Designing an antibody Fv against phosphoribosyl-AMP cyclohydrolase

The target is phosphoribosyl-AMP cyclohydrolase, a histidine biosynthesis enzyme, from Desulforapulum autotrophicum. Its site comprises a helix and neighbouring strands and loops, mixing charged and hydrophobic side chains.

Target sequence: MVELDFNKTGGLIPAIAQDHETGEVLMLAYMNEAAWNKTLESGMATYFSRSRQSLWKKGETSGHVQVVKEIRIDCDNDTVLLKVEQKGGAACHLGYKSCFFRRVVKGDDPVIMEQQIFDPKKVYK

Starting antibody: VH: EVQLVESGAEVKKPGSSVKVSCKASGDTSSGFLVSWVRQAPGQGLEWMGGINTLPDVTNYAQKFQGRVTITADESTSTAYMELSSLRSEDTAVYYCARKDLGDDDYDEGDFTKDVWGQGTTVTVSS VL: QSALTQPASVSGSLGQSVTISCTGSSSVVGLGFVVSWYQQHPGKAPNLMIYDTNRPSGVSNRFSGSKSGNTASLTISGLQAEDEADYYCSSPILPMIRVFGGGTKLTVL

Numbering is sequential along each chain. All structures and effects on binding are a computer model's presumably reasonable guesses, not measurements. Each design is compared with its parent, the best design so far.

Heavy-chain Pro55, in CDR-H2, rests against target Met44 and Val65. Is Pro55 to Ile predicted to bind less or more avidly than the parent? More avidly, and it is kept. Isoleucine holds Met44 and trades Val65 for Val67, probably fitting this hydrophobic patch better.

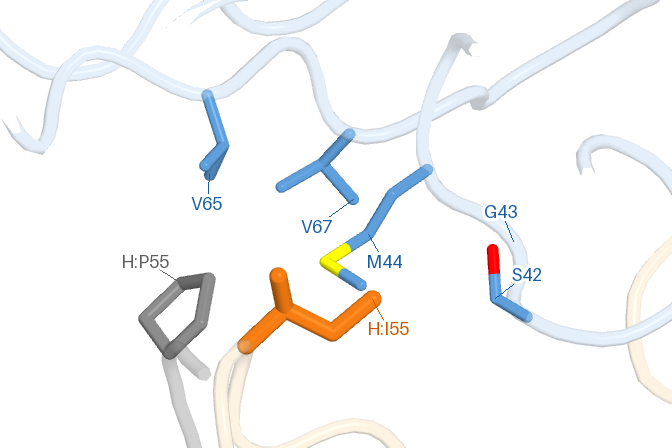
Heavy-chain Pro55 (gray) to Ile (orange), with target Met44, Val65 and Val67 (blue). Here and below, any dashes link polar atoms that lie close in one sampled model; the text goes by what most predictions agree on, which may be fewer bonds.

Heavy-chain Tyr106, in CDR-H3, touches target Trp56 and Glu60 and pairs backbones with Leu55. Might Tyr106 to Gln be expected to bind more poorly? No; binding should be similar, and the parent stays. Glutamine only grazes target Ser54 and Leu55, suggesting that the ring is dispensable.

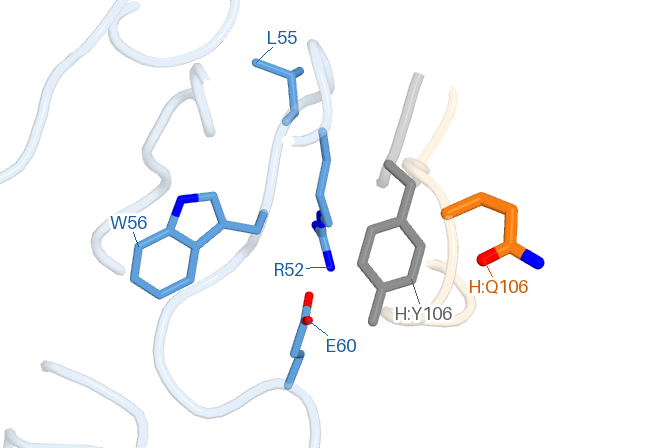
Heavy-chain Tyr106 to Gln, with target Leu55, Trp56 and Glu60.

Heavy-chain Tyr106 to Gln now accompanies heavy-chain Thr112 to Asn and light-chain Val34 to Ala and Ile93 to Leu. Of the added positions, only Val34 steadily touches the target, at Asn37. Are these replacements tolerated without loss of affinity? Yes, predicted affinity even improves, and all are kept. Light-chain Ala34 adds a backbone hydrogen bond to Asn37, and neighbouring Phe33 meets target Trp36 and Leu40. CDR-L1 may settle closer, but no replacement can be credited alone.

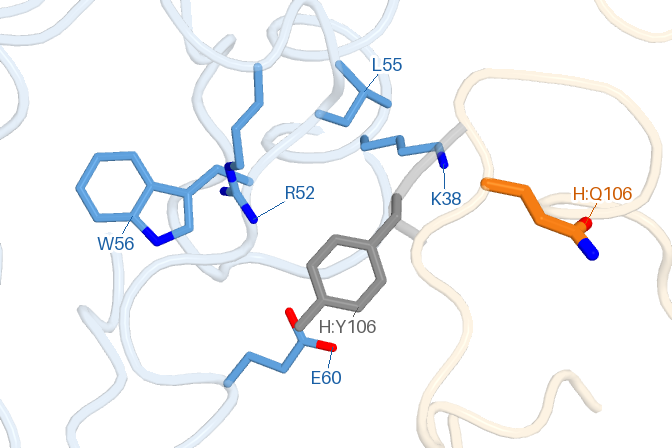
Heavy-chain Tyr106 to Gln, with target Lys38, Leu55 and Trp56.

Heavy-chain Asp105 lies near like-charged target Glu60, heavy-chain Asp114 has no steady contact, and light-chain Leu94 brushes target Leu40. Do Asp105 to Tyr, Asp114 to Val and Leu94 to Pro make binding less or more avid? Far less avid, by prediction, so the parent stays. No reliable pose emerges to show why.

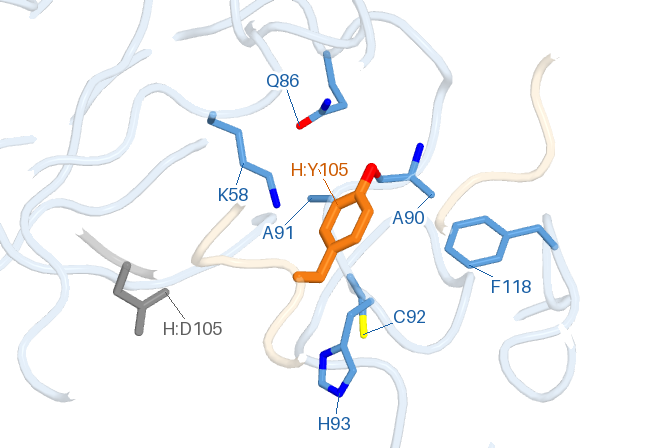
Heavy-chain Asp105 to Tyr, with target Lys58, His93 and Phe118, the old binder overlaid on the new pose.

Heavy-chain Ile55 to Phe and Asp104 to Ile come with light-chain Val28 to Tyr and Gly30 to Tyr. Ile55 contacts target Met44 and Val67, Asp104 grazes Lys57, Gly30 grazes Val2 and Glu3, and Val28 lacks a steady partner. Might this design bind more poorly? Yes, poorer binding is expected, and it is dropped. The pose shifts, Phe55 moves to target Gly63 and Val65, and light-chain Phe33 loses its packing. The combined bulk may displace the antibody.

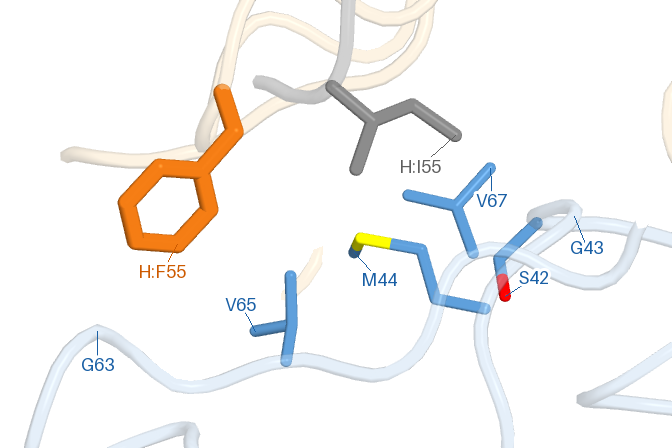
Heavy-chain Ile55 to Phe, with target Met44, Gly63, Val65 and Val67.

Light-chain Gly32, in CDR-L1, skims target Glu33, Trp36 and Asn37. Is Gly32 to Tyr tolerated without loss of affinity? No, predicted affinity falls, and glycine stays. Tyrosine reaches target Phe6 and bonds to Glu33 and Trp36, but light-chain Phe33 leaves Trp36 and Leu40. Accommodating the ring may cost more than its contacts repay.

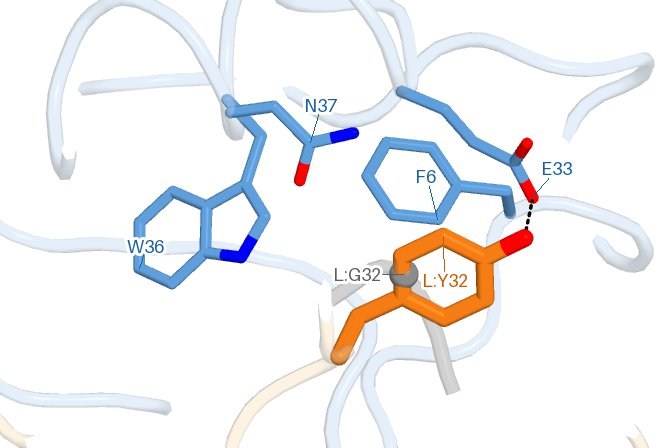
Light-chain Gly32 to Tyr, with target Phe6, Glu33 and Trp36.

Heavy-chain Ile55 to Val, at target Met44 and Val67, joins light-chain Ala34 to Leu, at target Asn37, and light-chain Leu93 to Ile, outside the contacts. Should this design bind less or more avidly? Less avidly, the model predicts, and it is discarded. Val55 adds target Val65 and Leu34 adds Glu33, but the pose shifts and light-chain Arg98 loses its salt bridge to target Glu41, a plausible cost.

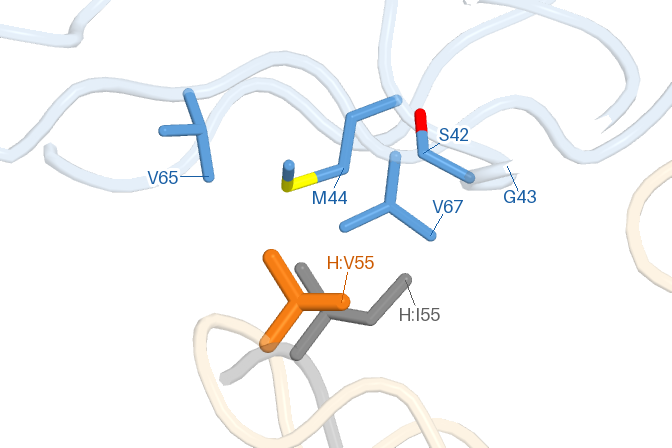
Heavy-chain Ile55 to Val, with target Met44, Val65 and Val67.

Heavy-chain Asp107 brushes target Leu55, while light-chain Ser27 and Val29 lack steady contacts. Might Asp107 to Met, Ser27 to Thr and Val29 to Met be expected to weaken binding? No; binding should be similar, and the parent stays. Thr27 meets target Met1, but neither methionine finds a firm contact, which may explain the indifference.

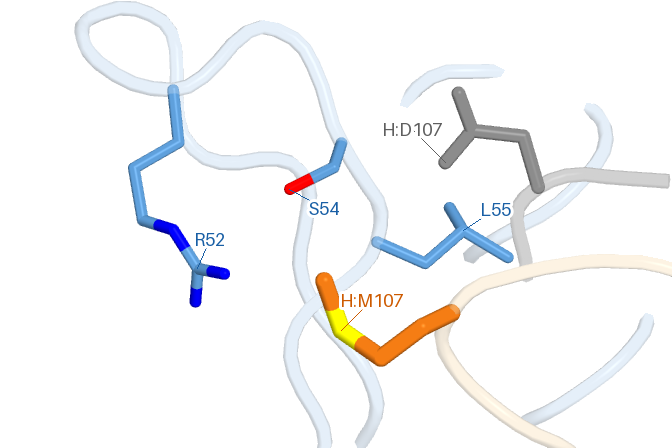
Heavy-chain Asp107 to Met, with target Arg52, Ser54 and Leu55, the old binder overlaid on the new pose.

Heavy-chain Asp105 to Tyr, near target Glu60, and light-chain Leu94 to Pro, near target Leu40, return with light-chain Pro95 to Phe. Pro95, in CDR-L3, touches target Leu40 and Ile71. Is this combination tolerated without loss of affinity? Yes, modelled affinity even improves, making it the parent. Tyr105 lies against target Arg52 and Trp56, Pro94 against Leu40, and Phe95 against Ile71. Relieved charge repulsion and aromatic packing may both help. The earlier combination had heavy-chain Val114 and lacked Phe95, and either difference could matter.

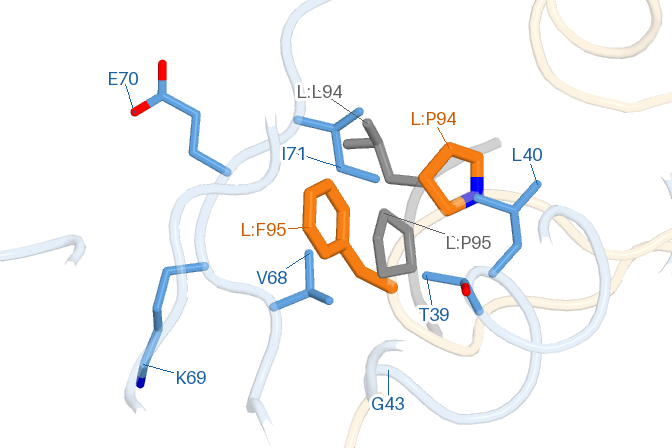
Light-chain Pro95 to Phe and Leu94 to Pro, with target Leu40, Glu70 and Ile71.

Heavy-chain Ile55 to Val, Tyr105 to Asp and Gln106 to Tyr accompany light-chain Ala34 to Val. The old residues touch target Met44 and Val67, Arg52 and Trp56, Leu55 and Lys57, and Asn37, respectively. Does this design bind less or more avidly? Far less avidly, by prediction, and it is dropped. Asp105 bonds to target Trp56 and Thr61, but the pose shifts and heavy-chain Gly102 and Asp104 lose backbone bonds. CDR-H3 may be seated less favorably.

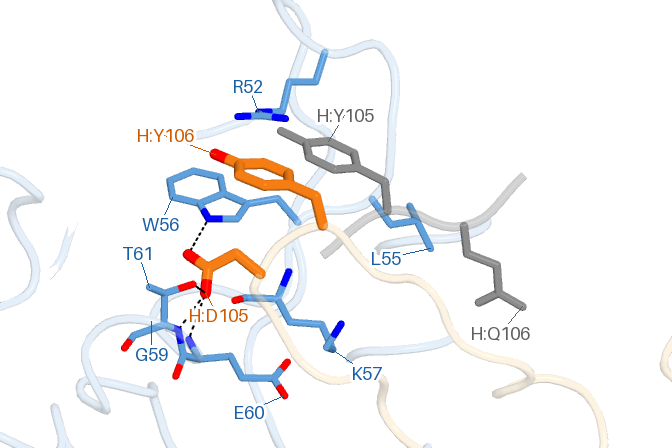
Heavy-chain Tyr105 to Asp and Gln106 to Tyr, with target Arg52, Trp56 and Thr61, the old binder overlaid on the new pose.

Light-chain Val35, in CDR-L1, makes no lasting target contact. Might Val35 to Ala be expected to bind more poorly? No; it should bind slightly better, and it is kept. Alanine has no steady partner either, so contacts do not explain the gain.

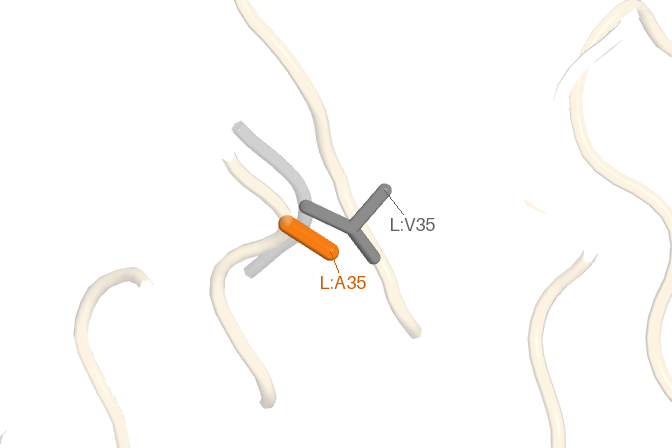
Light-chain Val35 to Ala, with no target residue close enough to draw.

Heavy-chain Asp107 grazes target Ser54, heavy-chain Glu108 hydrogen-bonds to target Asn32, and light-chain Pro94 touches target Leu40. Are Asp107 to Ser, Glu108 to Tyr and Pro94 to Gln tolerated together? No, predicted affinity falls, and the parent stays. Ser107 still grazes Ser54, Tyr108 turns to target Phe48, and Gln94 disengages. Either the lost bond or the lost packing could be responsible.

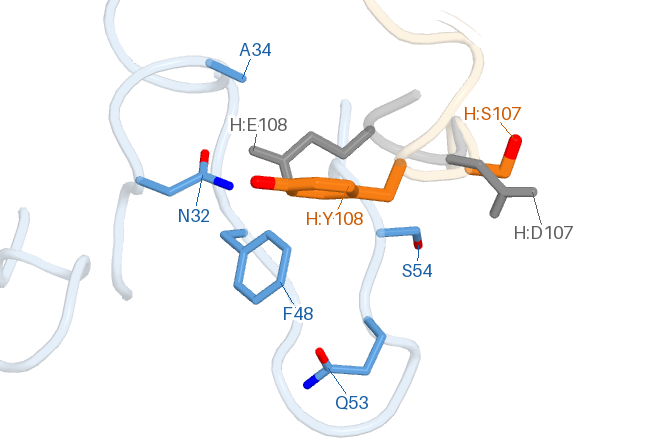
Heavy-chain Glu108 to Tyr and Asp107 to Ser, with target Asn32, Phe48 and Ser54.

Heavy-chain Gln106 now hydrogen-bonds to target Lys38 and Lys57 and pairs backbones with Leu55. Is Gln106 to Asn predicted to bind less or more avidly? Less avidly, so glutamine stays. Asparagine merely brushes Leu55, and losing those polar links probably matters in this parent.

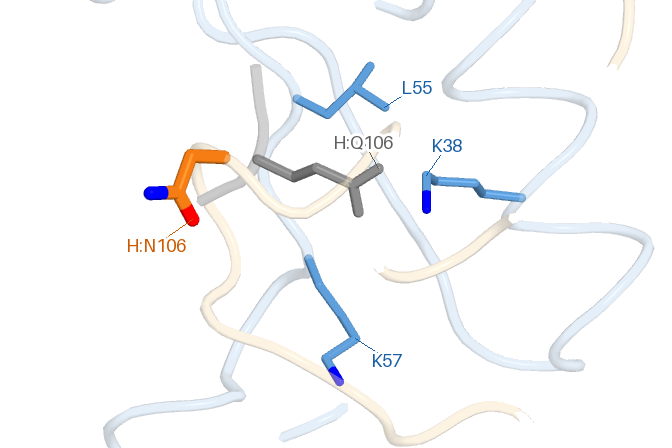
Heavy-chain Gln106 to Asn, with target Lys38, Leu55 and Lys57.

Heavy-chain Lys99, in CDR-H3, lies against target Glu41 in a salt bridge. Might Lys99 to Gly bind more poorly? Yes, far poorer binding is expected, and lysine stays. The model finds no dependable pose. Removing the side chain may both release Glu41 and loosen the loop.

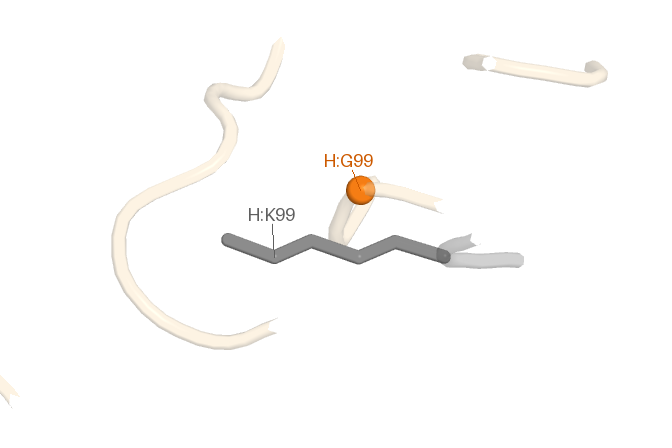
Heavy-chain Lys99 to Gly, the old binder overlaid on the new pose, with no target residue close enough to draw.

Heavy-chain Gly102 to Ser and Tyr105 to Asp join light-chain Ala34 to Val and Phe95 to Pro. The old residues engage target Glu60, Arg52 and Trp56, Asn37, and Glu70 and Ile71, respectively. Is this tolerated without loss of affinity? No, predicted affinity drops sharply, and the parent stays. Without a trustworthy pose, contacts cannot identify the cause.

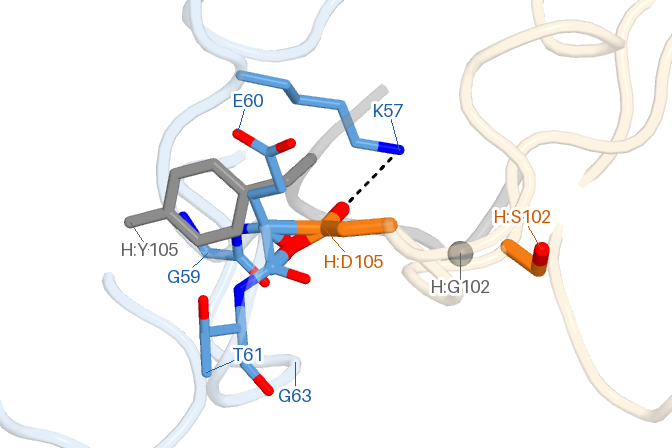
Heavy-chain Tyr105 to Asp and Gly102 to Ser, with target Lys57, Glu60 and Thr61, the old binder overlaid on the new pose.

Light-chain Phe95 rests on target Glu70 and Ile71. Is Phe95 to Thr predicted to bind less or more avidly? Far less avidly, so phenylalanine stays. No convincing pose forms. This parent seems to depend on the large nonpolar ring, although earlier parents manage with proline.

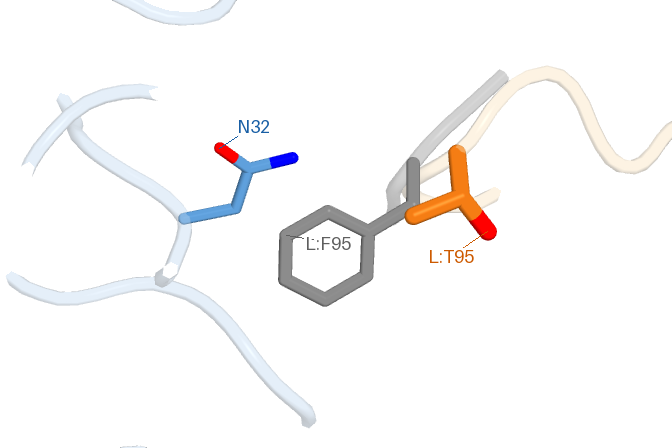
Light-chain Phe95 to Thr, with target Asn32, the old binder overlaid on the new pose.

Heavy-chain Lys99 to Tyr replaces a salt-bridge partner of target Glu41. Might this design be expected to bind more poorly? No; binding should be similar, and the parent stays. Tyrosine lies against Glu41 and hydrogen-bonds to it, suggesting that reach and a polar tip can substitute for charge.

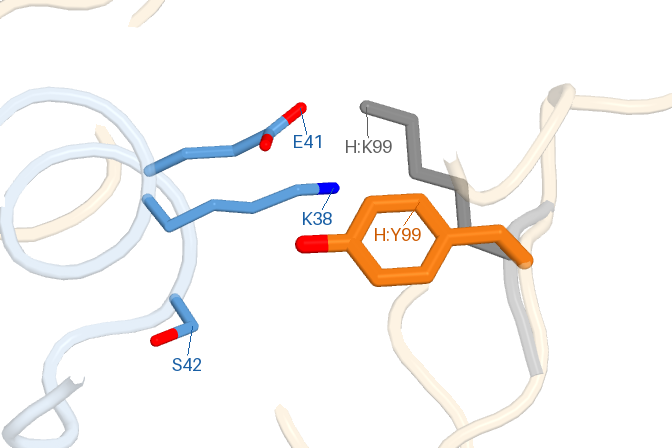
Heavy-chain Lys99 to Tyr, with target Lys38, Glu41 and Ser42.

Heavy-chain Gln106 to Asp alters the residue bonded to target Lys38, Leu55 and Lys57. Is it tolerated without loss of affinity? Yes, predicted affinity is about unchanged, and the parent stays. Aspartate keeps the Leu55 backbone pairing and forms a salt bridge with Lys57. It is as short as asparagine, so its charge probably compensates.

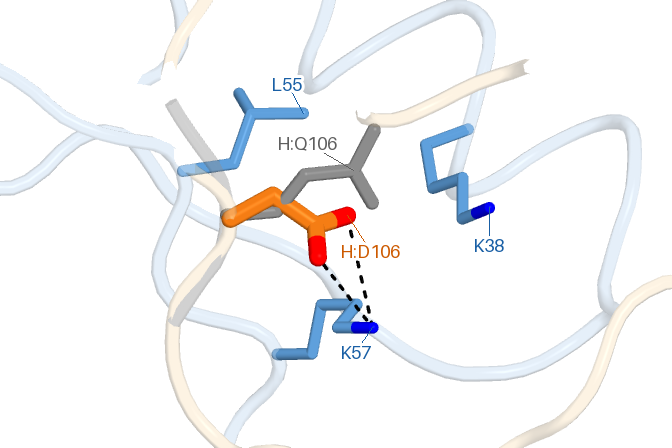
Heavy-chain Gln106 to Asp, with target Lys38, Leu55 and Lys57.

The best design carries heavy-chain Ile55, Tyr105, Gln106 and Asn112 and light-chain Ala34, Ala35, Leu93, Pro94 and Phe95. It is predicted to bind far better than the start, with moderate confidence in its interface.

Final antibody: VH: EVQLVESGAEVKKPGSSVKVSCKASGDTSSGFLVSWVRQAPGQGLEWMGGINTLIDVTNYAQKFQGRVTITADESTSTAYMELSSLRSEDTAVYYCARKDLGDDYQDEGDFNKDVWGQGTTVTVSS VL: QSALTQPASVSGSLGQSVTISCTGSSSVVGLGFAASWYQQHPGKAPNLMIYDTNRPSGVSNRFSGSKSGNTASLTISGLQAEDEADYYCSSPLPFMIRVFGGGTKLTVL

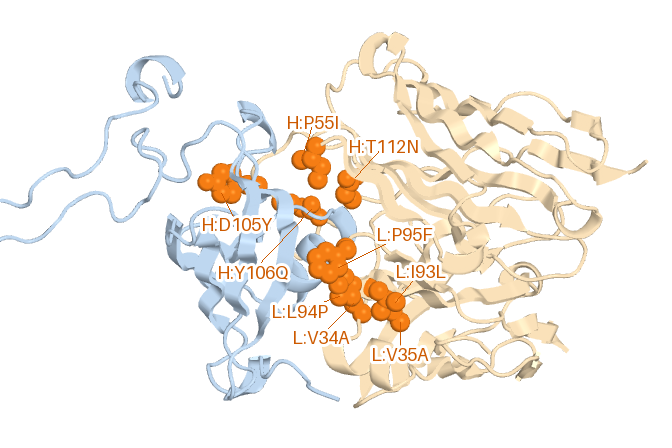
The final complex, with the target pale blue, the antibody pale orange and side chains changed from the start as orange spheres.

The predictions favor hydrophobic packing at heavy-chain 55, with isoleucine on target Met44 and Val67, and at light-chain 95, with phenylalanine on target Glu70 and Ile71. At target Glu41 they favor a long hydrogen-bond donor, lysine or tyrosine, at heavy-chain 99, alongside light-chain Arg98. At heavy-chain 106, glutamine or aspartate holds target Leu55 and Lys57. Heavy-chain Tyr105 and light-chain Ala34 and Pro94 have support only in combinations. The predictions disfavor glycine at heavy-chain 99, asparagine at heavy-chain 106, threonine at light-chain 95, tyrosine at light-chain 32, and combinations that gain contacts while shifting the pose.